Scientist: What does the starting design look like against its target?

Colleague: It is a nanobody, modelled against the damage-inducible protein YebG from Gammaproteobacteria. All structures and outcomes here are computed predictions, plausible but untested by experiment.

Scientist: Here are the sequences, each numbered sequentially rather than by an antibody scheme.

Target: MAVEIEYVVVRNGEKKMTFASKKEAEAWDKMLDMAEALSDWLAESPVELDEAQREALGLFFAERKEDLQNLLRGGKRPDPEPKKTKGELKAVDAA

Starting nanobody: QVQLVESGGGLVQPGRSLRLSCAASGYTLSYGMTAWYRQAPGKQRELVASIFIGYPQHYADSVKGRFTISRDNGKNTVYLQMNSLKPEDTAVYYCNVGFRAYWGQGTQVTVSS

Computed backbone of the complex, before any changes:
């Protein structure tokens, strides 16, 4: 018999994601705060983007914050191999 | 303006299947975050399944192995395939998208003999 603990991230009053550790849940929550801020800022872009596109771009940058910071400081991206496909949408098979 | 229209609900017997659809306009589902929630009478609304960019789909423990969330990007539609339905699955099912948490009107699913 085992006790399992789950940490639930709640946003806008709704459960969004669960994690096995508090650290992961808090990091994910902070990353989403950043993604939302970036998404809101992208509404000022001269390129017409719908809300879902702005959210996807915000998330892309937030998940890759360290790469973005390096680029902004005049650096280069780390190894050009693809990072985890966090920003890639994947069709899910119907059961 | 984001609009979500759920459909596919109905009255079915235990053990049967239903497929719910959520058609979106004003929000491109292929880029977005999409979830299904449900609310039974007198209960809080609960997360059923979600697709979140770059993460495996998530399911509530009560529906794992029976329900499947999926997306058809060409139709801008997200689905919830519900197999082996139980009376406990009776609820209004809602589609939810985006950081701002847009909601549809819901579709009633009733599982009863």
């Amino acid at each position: 018999m085992a006790v399992e603990i789950e940490y639930v991230v709640v946003r806008n009053g709704e459960k969004k994601m669960t994690f096995a550790s508090k650290k992961e849940a808090e990091a994910w929550d902070k990353m989403l705060d950043m993604a939302e801020a970036l998404s809101d800022w992208l509404a000022e872009s001269p390129v017409e983007l719908d809300e879902a596109q702005r959210e996807a771009l915000g998330l892309f940058f937030a998940e890759r914050k360290e790469d973005l910071q390096n680029l902004l400081r005049g650096g280069k991206r780390p190894d050009p191999e693809p990072k985890k496909t966090k920003g890639e949408l994947k069709a899910v098979d119907a059961a | 303006q984001v609009q979500l229209v759920e459909s596919g609900g109905g009255l079915v017997q235990p053990g049967r299947s239903l497929r719910l659809s959520c058609a979106a306009s004003g929000y491109t589902l292929s880029y977005g975050m999409t979830a299904w929630y449900r609310q039974a009478p007198g209960k809080q609304r609960e997360l059923v399944a979600s697709i979140f960019i770059g993460y495996p789909q998530h399911y509530a423990d009560s529906v794992k192995g029976r329900f499947t969330i999926s997306r058809d990007n060409g139709k801008n539609t997200v689905y919830l395939q519900m197999n082996s339905l139980k009376p406990e699955d009776t609820a209004v099912y809602y589609c939810n998208v985006g950081f701002r948490a847009y909601w549809g009107q819901g579709t009633q699913v009733t599982v009863s003999s």

How do they fit together?

Colleague: The binder's CDR3 lies against the target's helices, with Phe99 packing there and Arg100 forming salt bridges to target Asp40 and Glu51. CDR1 sits near target Ala52, CDR2 covers target Trp28, and the framework meets the target strand around Lys16.

Scientist: Binder Gly98, in CDR3, only grazes target Lys16 and Glu55. What does Gly98→Ala do?

Colleague: It is predicted to impair binding. No reliable pose emerges, so perhaps the loop needs glycine's flexibility or lacks room for a methyl group.

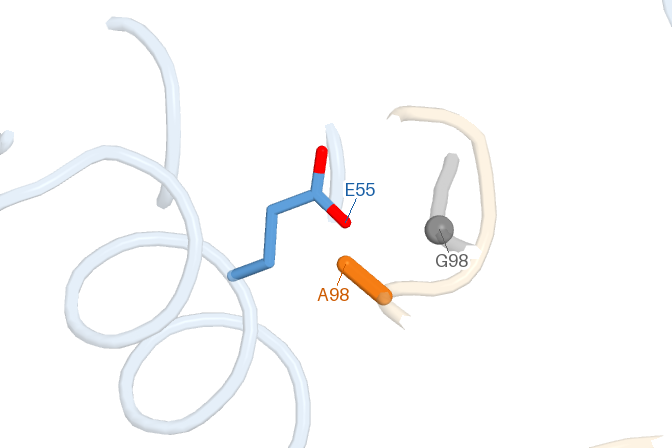
Gly98→Ala beside target Glu55, with the old side chain gray, the new one orange and target residues blue. The close-ups each come from a single predicted structure, whose polar contacts are dashed; the description keeps to bonds found in a majority of the models.

Scientist: Gln57 in CDR2 has no lasting contact with the target. What about Gln57→Leu?

Colleague: Predicted binding stays about the same. Leucine reaches target Val92, but that contact apparently adds little, and we keep the starting design.

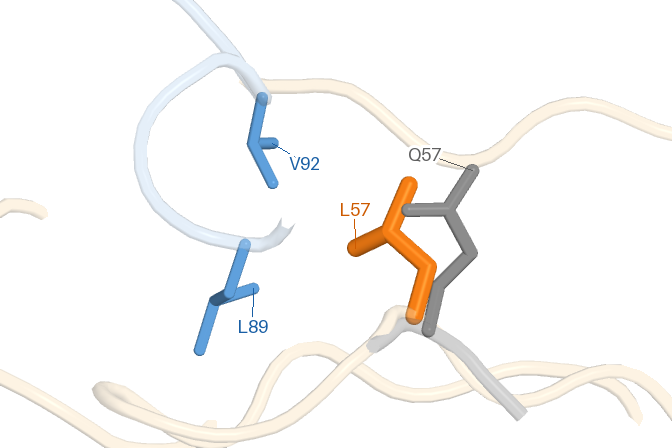
Gln57→Leu with target Leu89 and Val92.

Scientist: And Asn96→Gln, where the CDR3 asparagine hydrogen-bonds to target Lys16?

Colleague: No real change is predicted. The longer amide makes the same bond, which probably explains the tie. Asn96 stays.

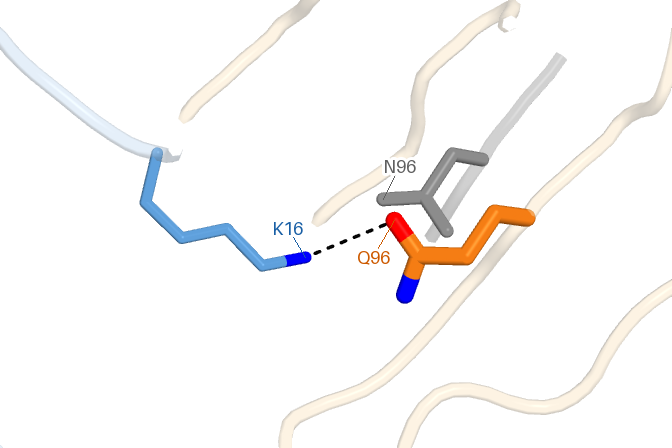
Asn96→Gln with target Lys16.

Scientist: Next is Tyr27→His + His58→Thr + Phe99→Leu. Tyr27 in CDR1 packs against target Glu51, Ala52 and Glu55, His58 in CDR2 brushes target Thr18, and Phe99 rests on target Ala35, Glu36, Ser39 and Glu55.

Colleague: This design is predicted to improve binding and becomes the current lead. The pose shifts, and His27 keeps only target Ala52. Thr58 packs on target Met17 and Thr18 and hydrogen-bonds to the latter's backbone, while Leu99 trades target Ser39 for Leu59. Binder Ser50 also bonds to the backbone of target Lys16. A closer fit along the strand may help, though no substitution can be credited alone.

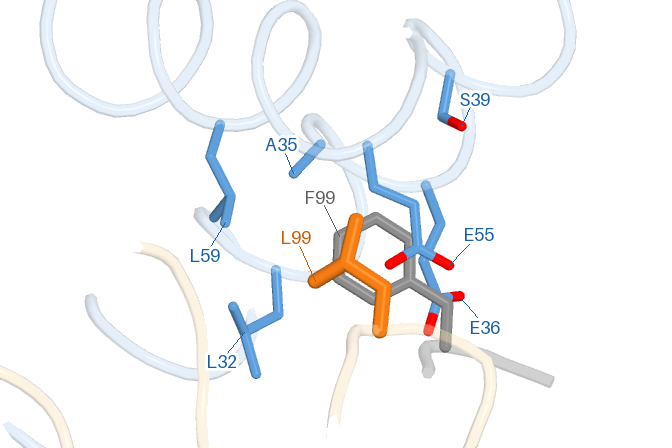
Phe99→Leu with target Ala35, Glu36, Ser39, Glu55 and Leu59.

Scientist: Tyr55 in CDR2 now packs against target Phe19 and Trp28. How does Tyr55→Phe fare?

Colleague: It is predicted to impair binding severely, leaving no dependable pose. Only the hydroxyl is removed, so that group seems important, although the current lead's ring contacts don't explain why.

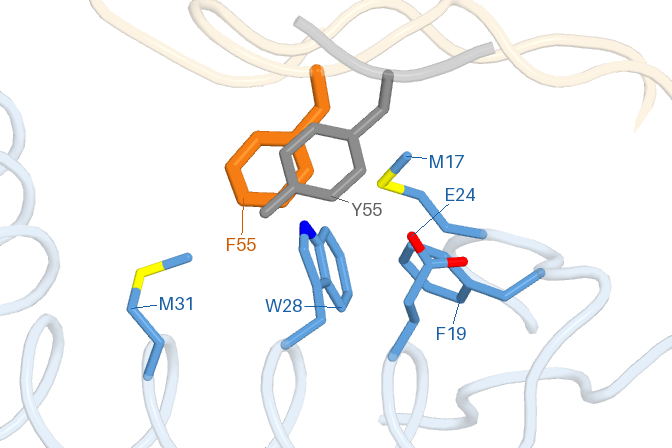
Tyr55→Phe with target Phe19, Glu24 and Trp28.

Scientist: Consider Gly26→Leu + Gly32→Val + Asn96→Trp. The CDR1 glycines skim target Ala52 and Leu59 respectively, and Asn96 bonds to target Lys16.

Colleague: Together they are predicted to impair binding. Leu26 packs on target Ala52 while His27 loses it, Val32 still hardly reaches the target, and Trp96 swaps the hydrogen bond for packing. Replacing two glycines might strain CDR1, but the effects can't be separated.

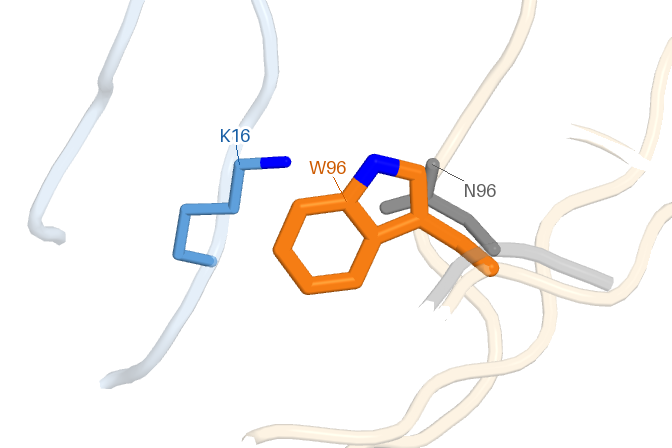
Asn96→Trp with target Lys16.

Scientist: What about Gly98→Leu + Leu99→Phe + Arg100→Leu in CDR3? Gly98 grazes target Glu55, Leu99 lies against the helices, and Arg100 bonds to target Glu36, Asp40 and Glu55.

Colleague: The prediction is greatly impaired binding, with no trustworthy pose. Crowding position 98 and removing the salt bridge to target Asp40 are both plausible causes.

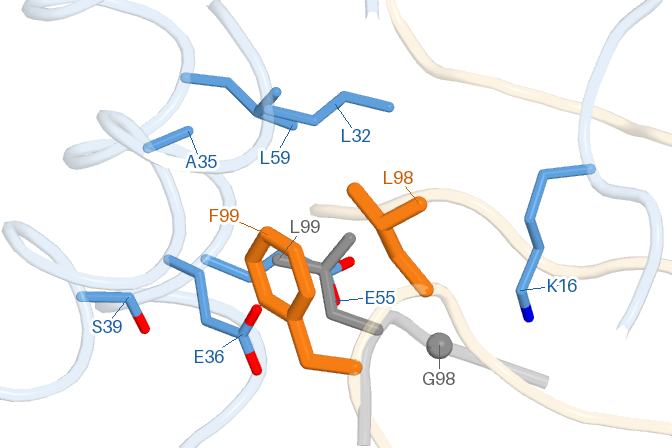
Leu99→Phe and Gly98→Leu with target Lys16, Glu36, Glu55 and Leu59.

Scientist: Suppose Gly98 stays, with His27→Gln + Leu99→Phe + Arg100→Leu. His27 touches just target Ala52.

Colleague: Again binding is predicted to be sharply impaired, and the pose is uncertain. The starting design accommodates Phe99, so suspicion falls on losing arginine's charge beside an acidic surface, though that substitution is never isolated.

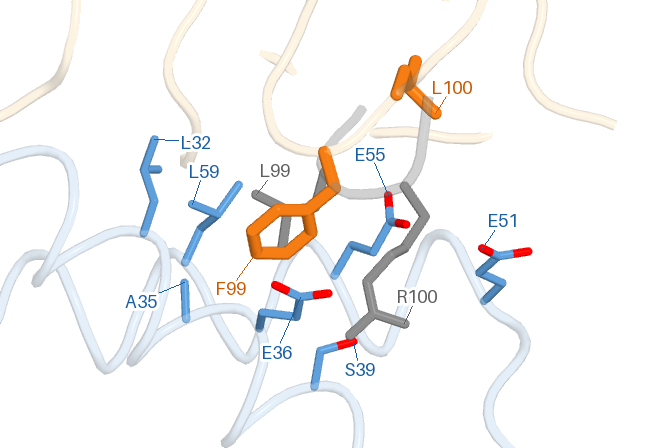
Leu99→Phe and Arg100→Leu with target Glu36, Glu51, Glu55 and Leu59.

Scientist: Tyr102 in CDR3 packs on target Glu51 and hydrogen-bonds to it. Does Tyr102→His matter?

Colleague: Hardly, according to the prediction. Histidine, another polar ring, reproduces both contacts, and the current lead stands.

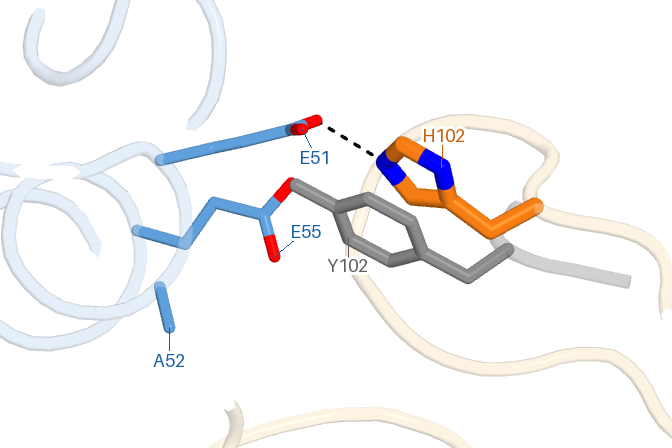
Tyr102→His with target Glu51, Ala52 and Glu55.

Scientist: Then Ser50→Ile, replacing the CDR2 serine that bonds to the backbone of target Lys16?

Colleague: That is predicted to impair binding. Isoleucine has no hydroxyl and makes only glancing contact. The pose moves, and Thr58 loses its bond to target Thr18, suggesting that the small serine helps seat CDR2 along the strand.

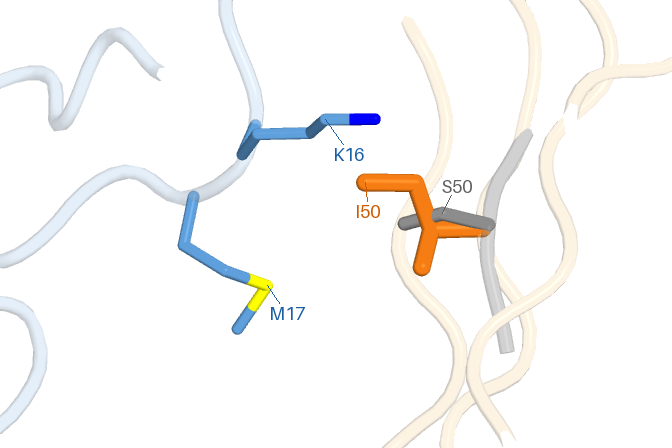
Ser50→Ile with target Lys16 and Met17, the old binder overlaid on the new pose.

Scientist: What happens with Gly32→Asp, at the glycine skimming target Leu59?

Colleague: Impaired binding is the prediction. Aspartate finds no steady partner, and its negative charge probably suits neither that leucine nor the target's acidic helices.

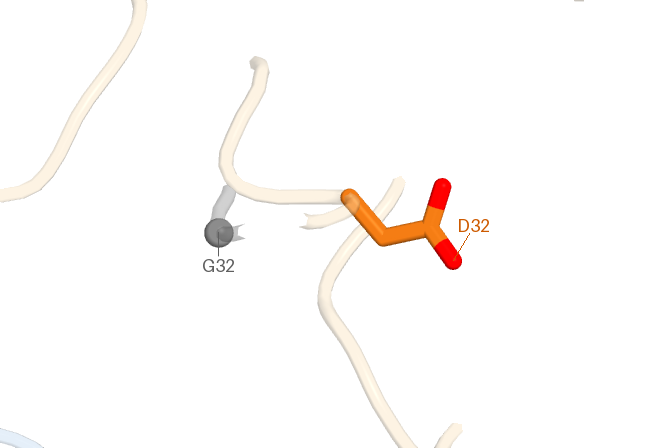
Gly32→Asp, the old binder overlaid on the new pose, with no target residue near enough to draw.

Scientist: Leu99 packs against target Ala35, Glu36, Glu55 and Leu59. How about Leu99→His?

Colleague: It is predicted to impair binding greatly, and no convincing pose remains. Leucine and phenylalanine can each occupy this spot, so histidine is likely too polar for it.

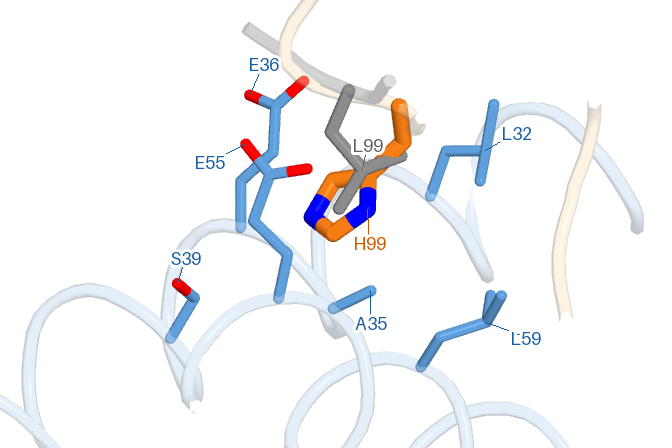
Leu99→His with target Ala35, Glu36, Glu55 and Leu59.

Scientist: Take Thr58→Ser + Asn96→Phe + Gly98→Arg. Thr58 holds target Met17 and Thr18, Asn96 bonds to target Lys16, and Gly98 is near target Glu55.

Colleague: Predicted binding is heavily impaired, without a reliable pose. Since even alanine is unfavorable at 98, arginine there is a suspect, but the other substitutions may contribute.

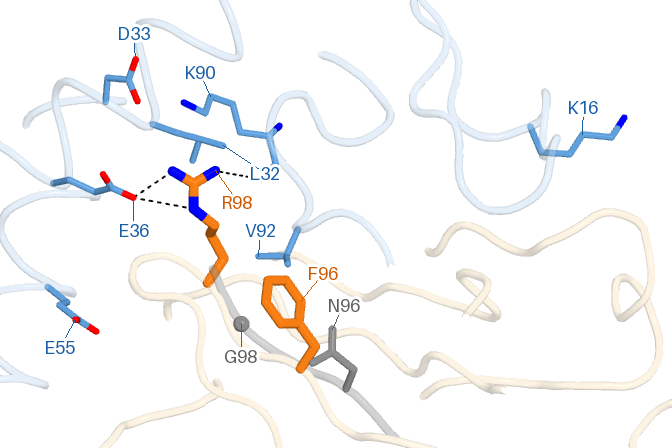
Gly98→Arg and Asn96→Phe with target Lys16, Glu36 and Glu55.

Scientist: And Tyr31→Ile + Ser50→Phe + Tyr102→Arg? Tyr31 in CDR1 brushes target Leu59, while Ser50 and Tyr102 bond to target Lys16 and Glu51 respectively.

Colleague: The combination is predicted to impair binding. In a shifted pose, Ile31 meets target Ala56, Phe50 packs on target Lys16, Met17 and Trp28, and Arg102 forms a salt bridge to target Glu55. These gains may not repay the lost hydrogen bonds and Thr58's lost packing on target Met17.

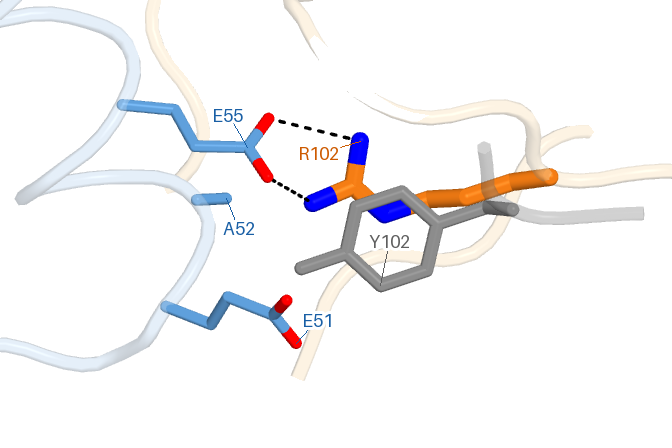
Tyr102→Arg with target Glu51, Ala52 and Glu55.

Scientist: Phe52 in CDR2 covers target Met17, Trp28, Met31 and Leu59. What does Phe52→Ser do?

Colleague: Binding is predicted to be impaired. Serine hydrogen-bonds to target Trp28 but misses Met31 and Leu59, and the pose slips. This hydrophobic patch seems to need a larger, nonpolar side chain.

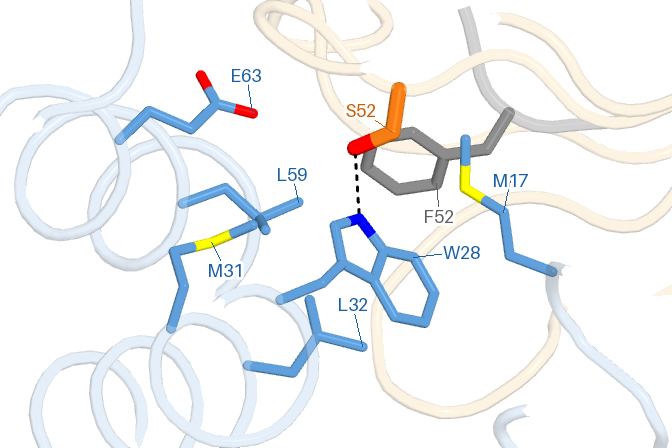
Phe52→Ser with target Met17, Trp28, Met31 and Leu59.

Scientist: How does Asn96→Arg compare, in place of the amide bonded to target Lys16?

Colleague: It is predicted to impair binding drastically. There is no credible pose to inspect, but repulsion between arginine and that lysine is a reasonable guess.

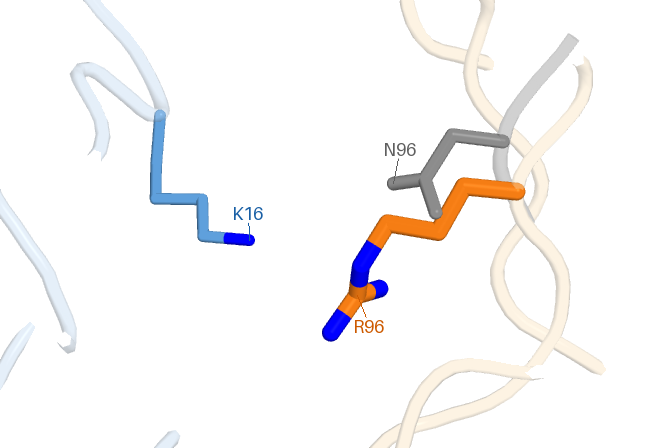
Asn96→Arg with target Lys16.

Scientist: Now Gly32→His + Met33→Trp + Tyr102→His. Gly32 skims target Leu59, Met33 in CDR1 packs on target Lys16, Met17 and Trp28, and Tyr102 holds target Glu51.

Colleague: These are predicted to improve binding, and all carry forward. His32 packs on target Leu59, Trp33 on target Lys16 and Met17, and His102 keeps target Glu51. As the pose shifts, Tyr31 gains target Ala52 and Glu55, and Asn96 loses its hydrogen bond. Tyr102→His is neutral alone, so the larger CDR1 rings probably account for the gain.

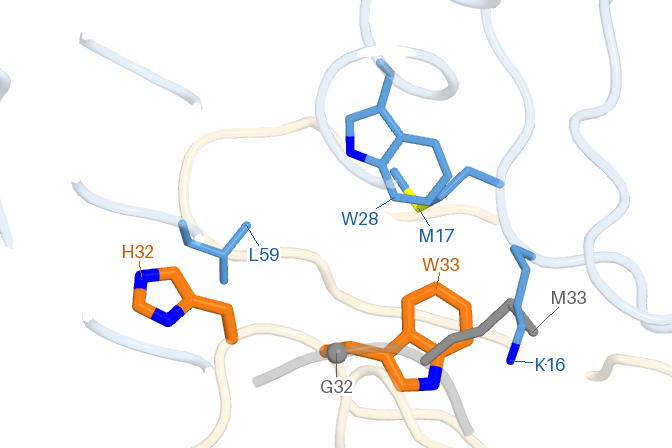
Met33→Trp and Gly32→His with target Lys16, Met17, Trp28 and Leu59.

Scientist: Ile51 in CDR2 makes no consistent target contact. What about Ile51→Leu?

Colleague: It is predicted to improve binding, so it joins the current lead. Leucine makes no consistent contact either, leaving the gain unexplained.

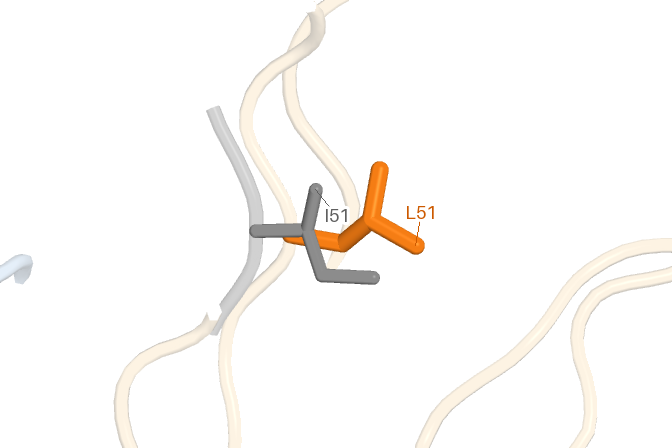
Ile51→Leu, with no target residue near enough to draw.

Scientist: Asn96 now only brushes target Lys16. What does Asn96→Trp do in this setting?

Colleague: Improved binding is predicted, and the substitution is kept. Tryptophan itself scarcely touches the lysine, but the pose shifts. His27 bonds to target Asp50, Leu29 packs on target Ala52 and His32 bonds to target Glu63, while Tyr31 lets go of target Glu51 and Ala52. The benefit looks indirect, and unlike in the earlier combination, Asn96 has no hydrogen bond to lose.

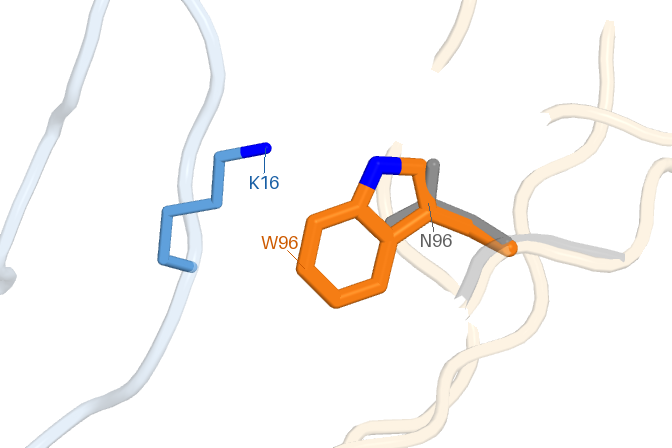
Asn96→Trp with target Lys16, the old binder overlaid on the new pose.

Scientist: Which design is best overall?

Colleague: That one, which is predicted to bind far better than the start and has a confidently modelled interface. It carries Tyr27→His + Gly32→His + Met33→Trp + Ile51→Leu + His58→Thr + Asn96→Trp + Phe99→Leu + Tyr102→His.

Its sequence is: QVQLVESGGGLVQPGRSLRLSCAASGHTLSYHWTAWYRQAPGKQRELVASLFIGYPQTYADSVKGRFTISRDNGKNTVYLQMNSLKPEDTAVYYCWVGLRAHWGQGTQVTVSS

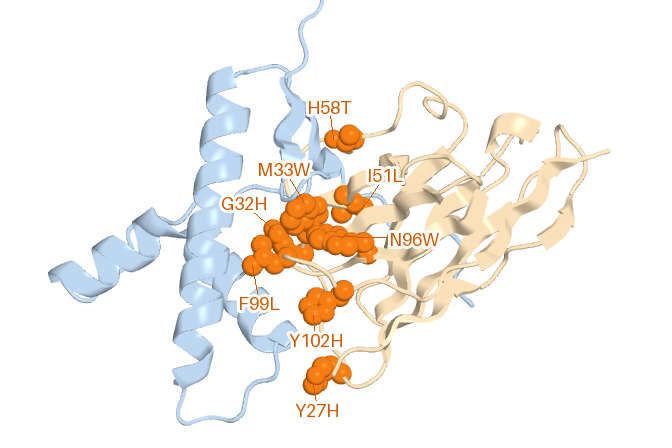
The final complex, with the target pale blue, the binder pale orange and side chains that differ from the start as orange spheres.

Scientist: So what does this target want from a binder?

Colleague: The predictions favor aromatic side chains around target Trp28, supplied by binder Trp33, Phe52 and Tyr55 with its hydroxyl. Along the target strand, they favor small hydroxyl residues, Ser50 and Thr58, that bond to the backbone. Against the helices, they favor Gly98, hydrophobic Leu99 and positive Arg100, which pairs with target Asp40 and Glu55. Histidines at 27, 32 and 102 bond to acidic target residues, and Leu51 and Trp96 seem to help indirectly.

They disfavor enlarging Gly98, bulky hydrophobics at 50, serine at 52, histidine at 99, and charges like those nearby on the target, as with Asp32 or Arg96. Extra contacts alone don't assure better predicted binding, particularly when they displace hydrogen bonds to the target's strand.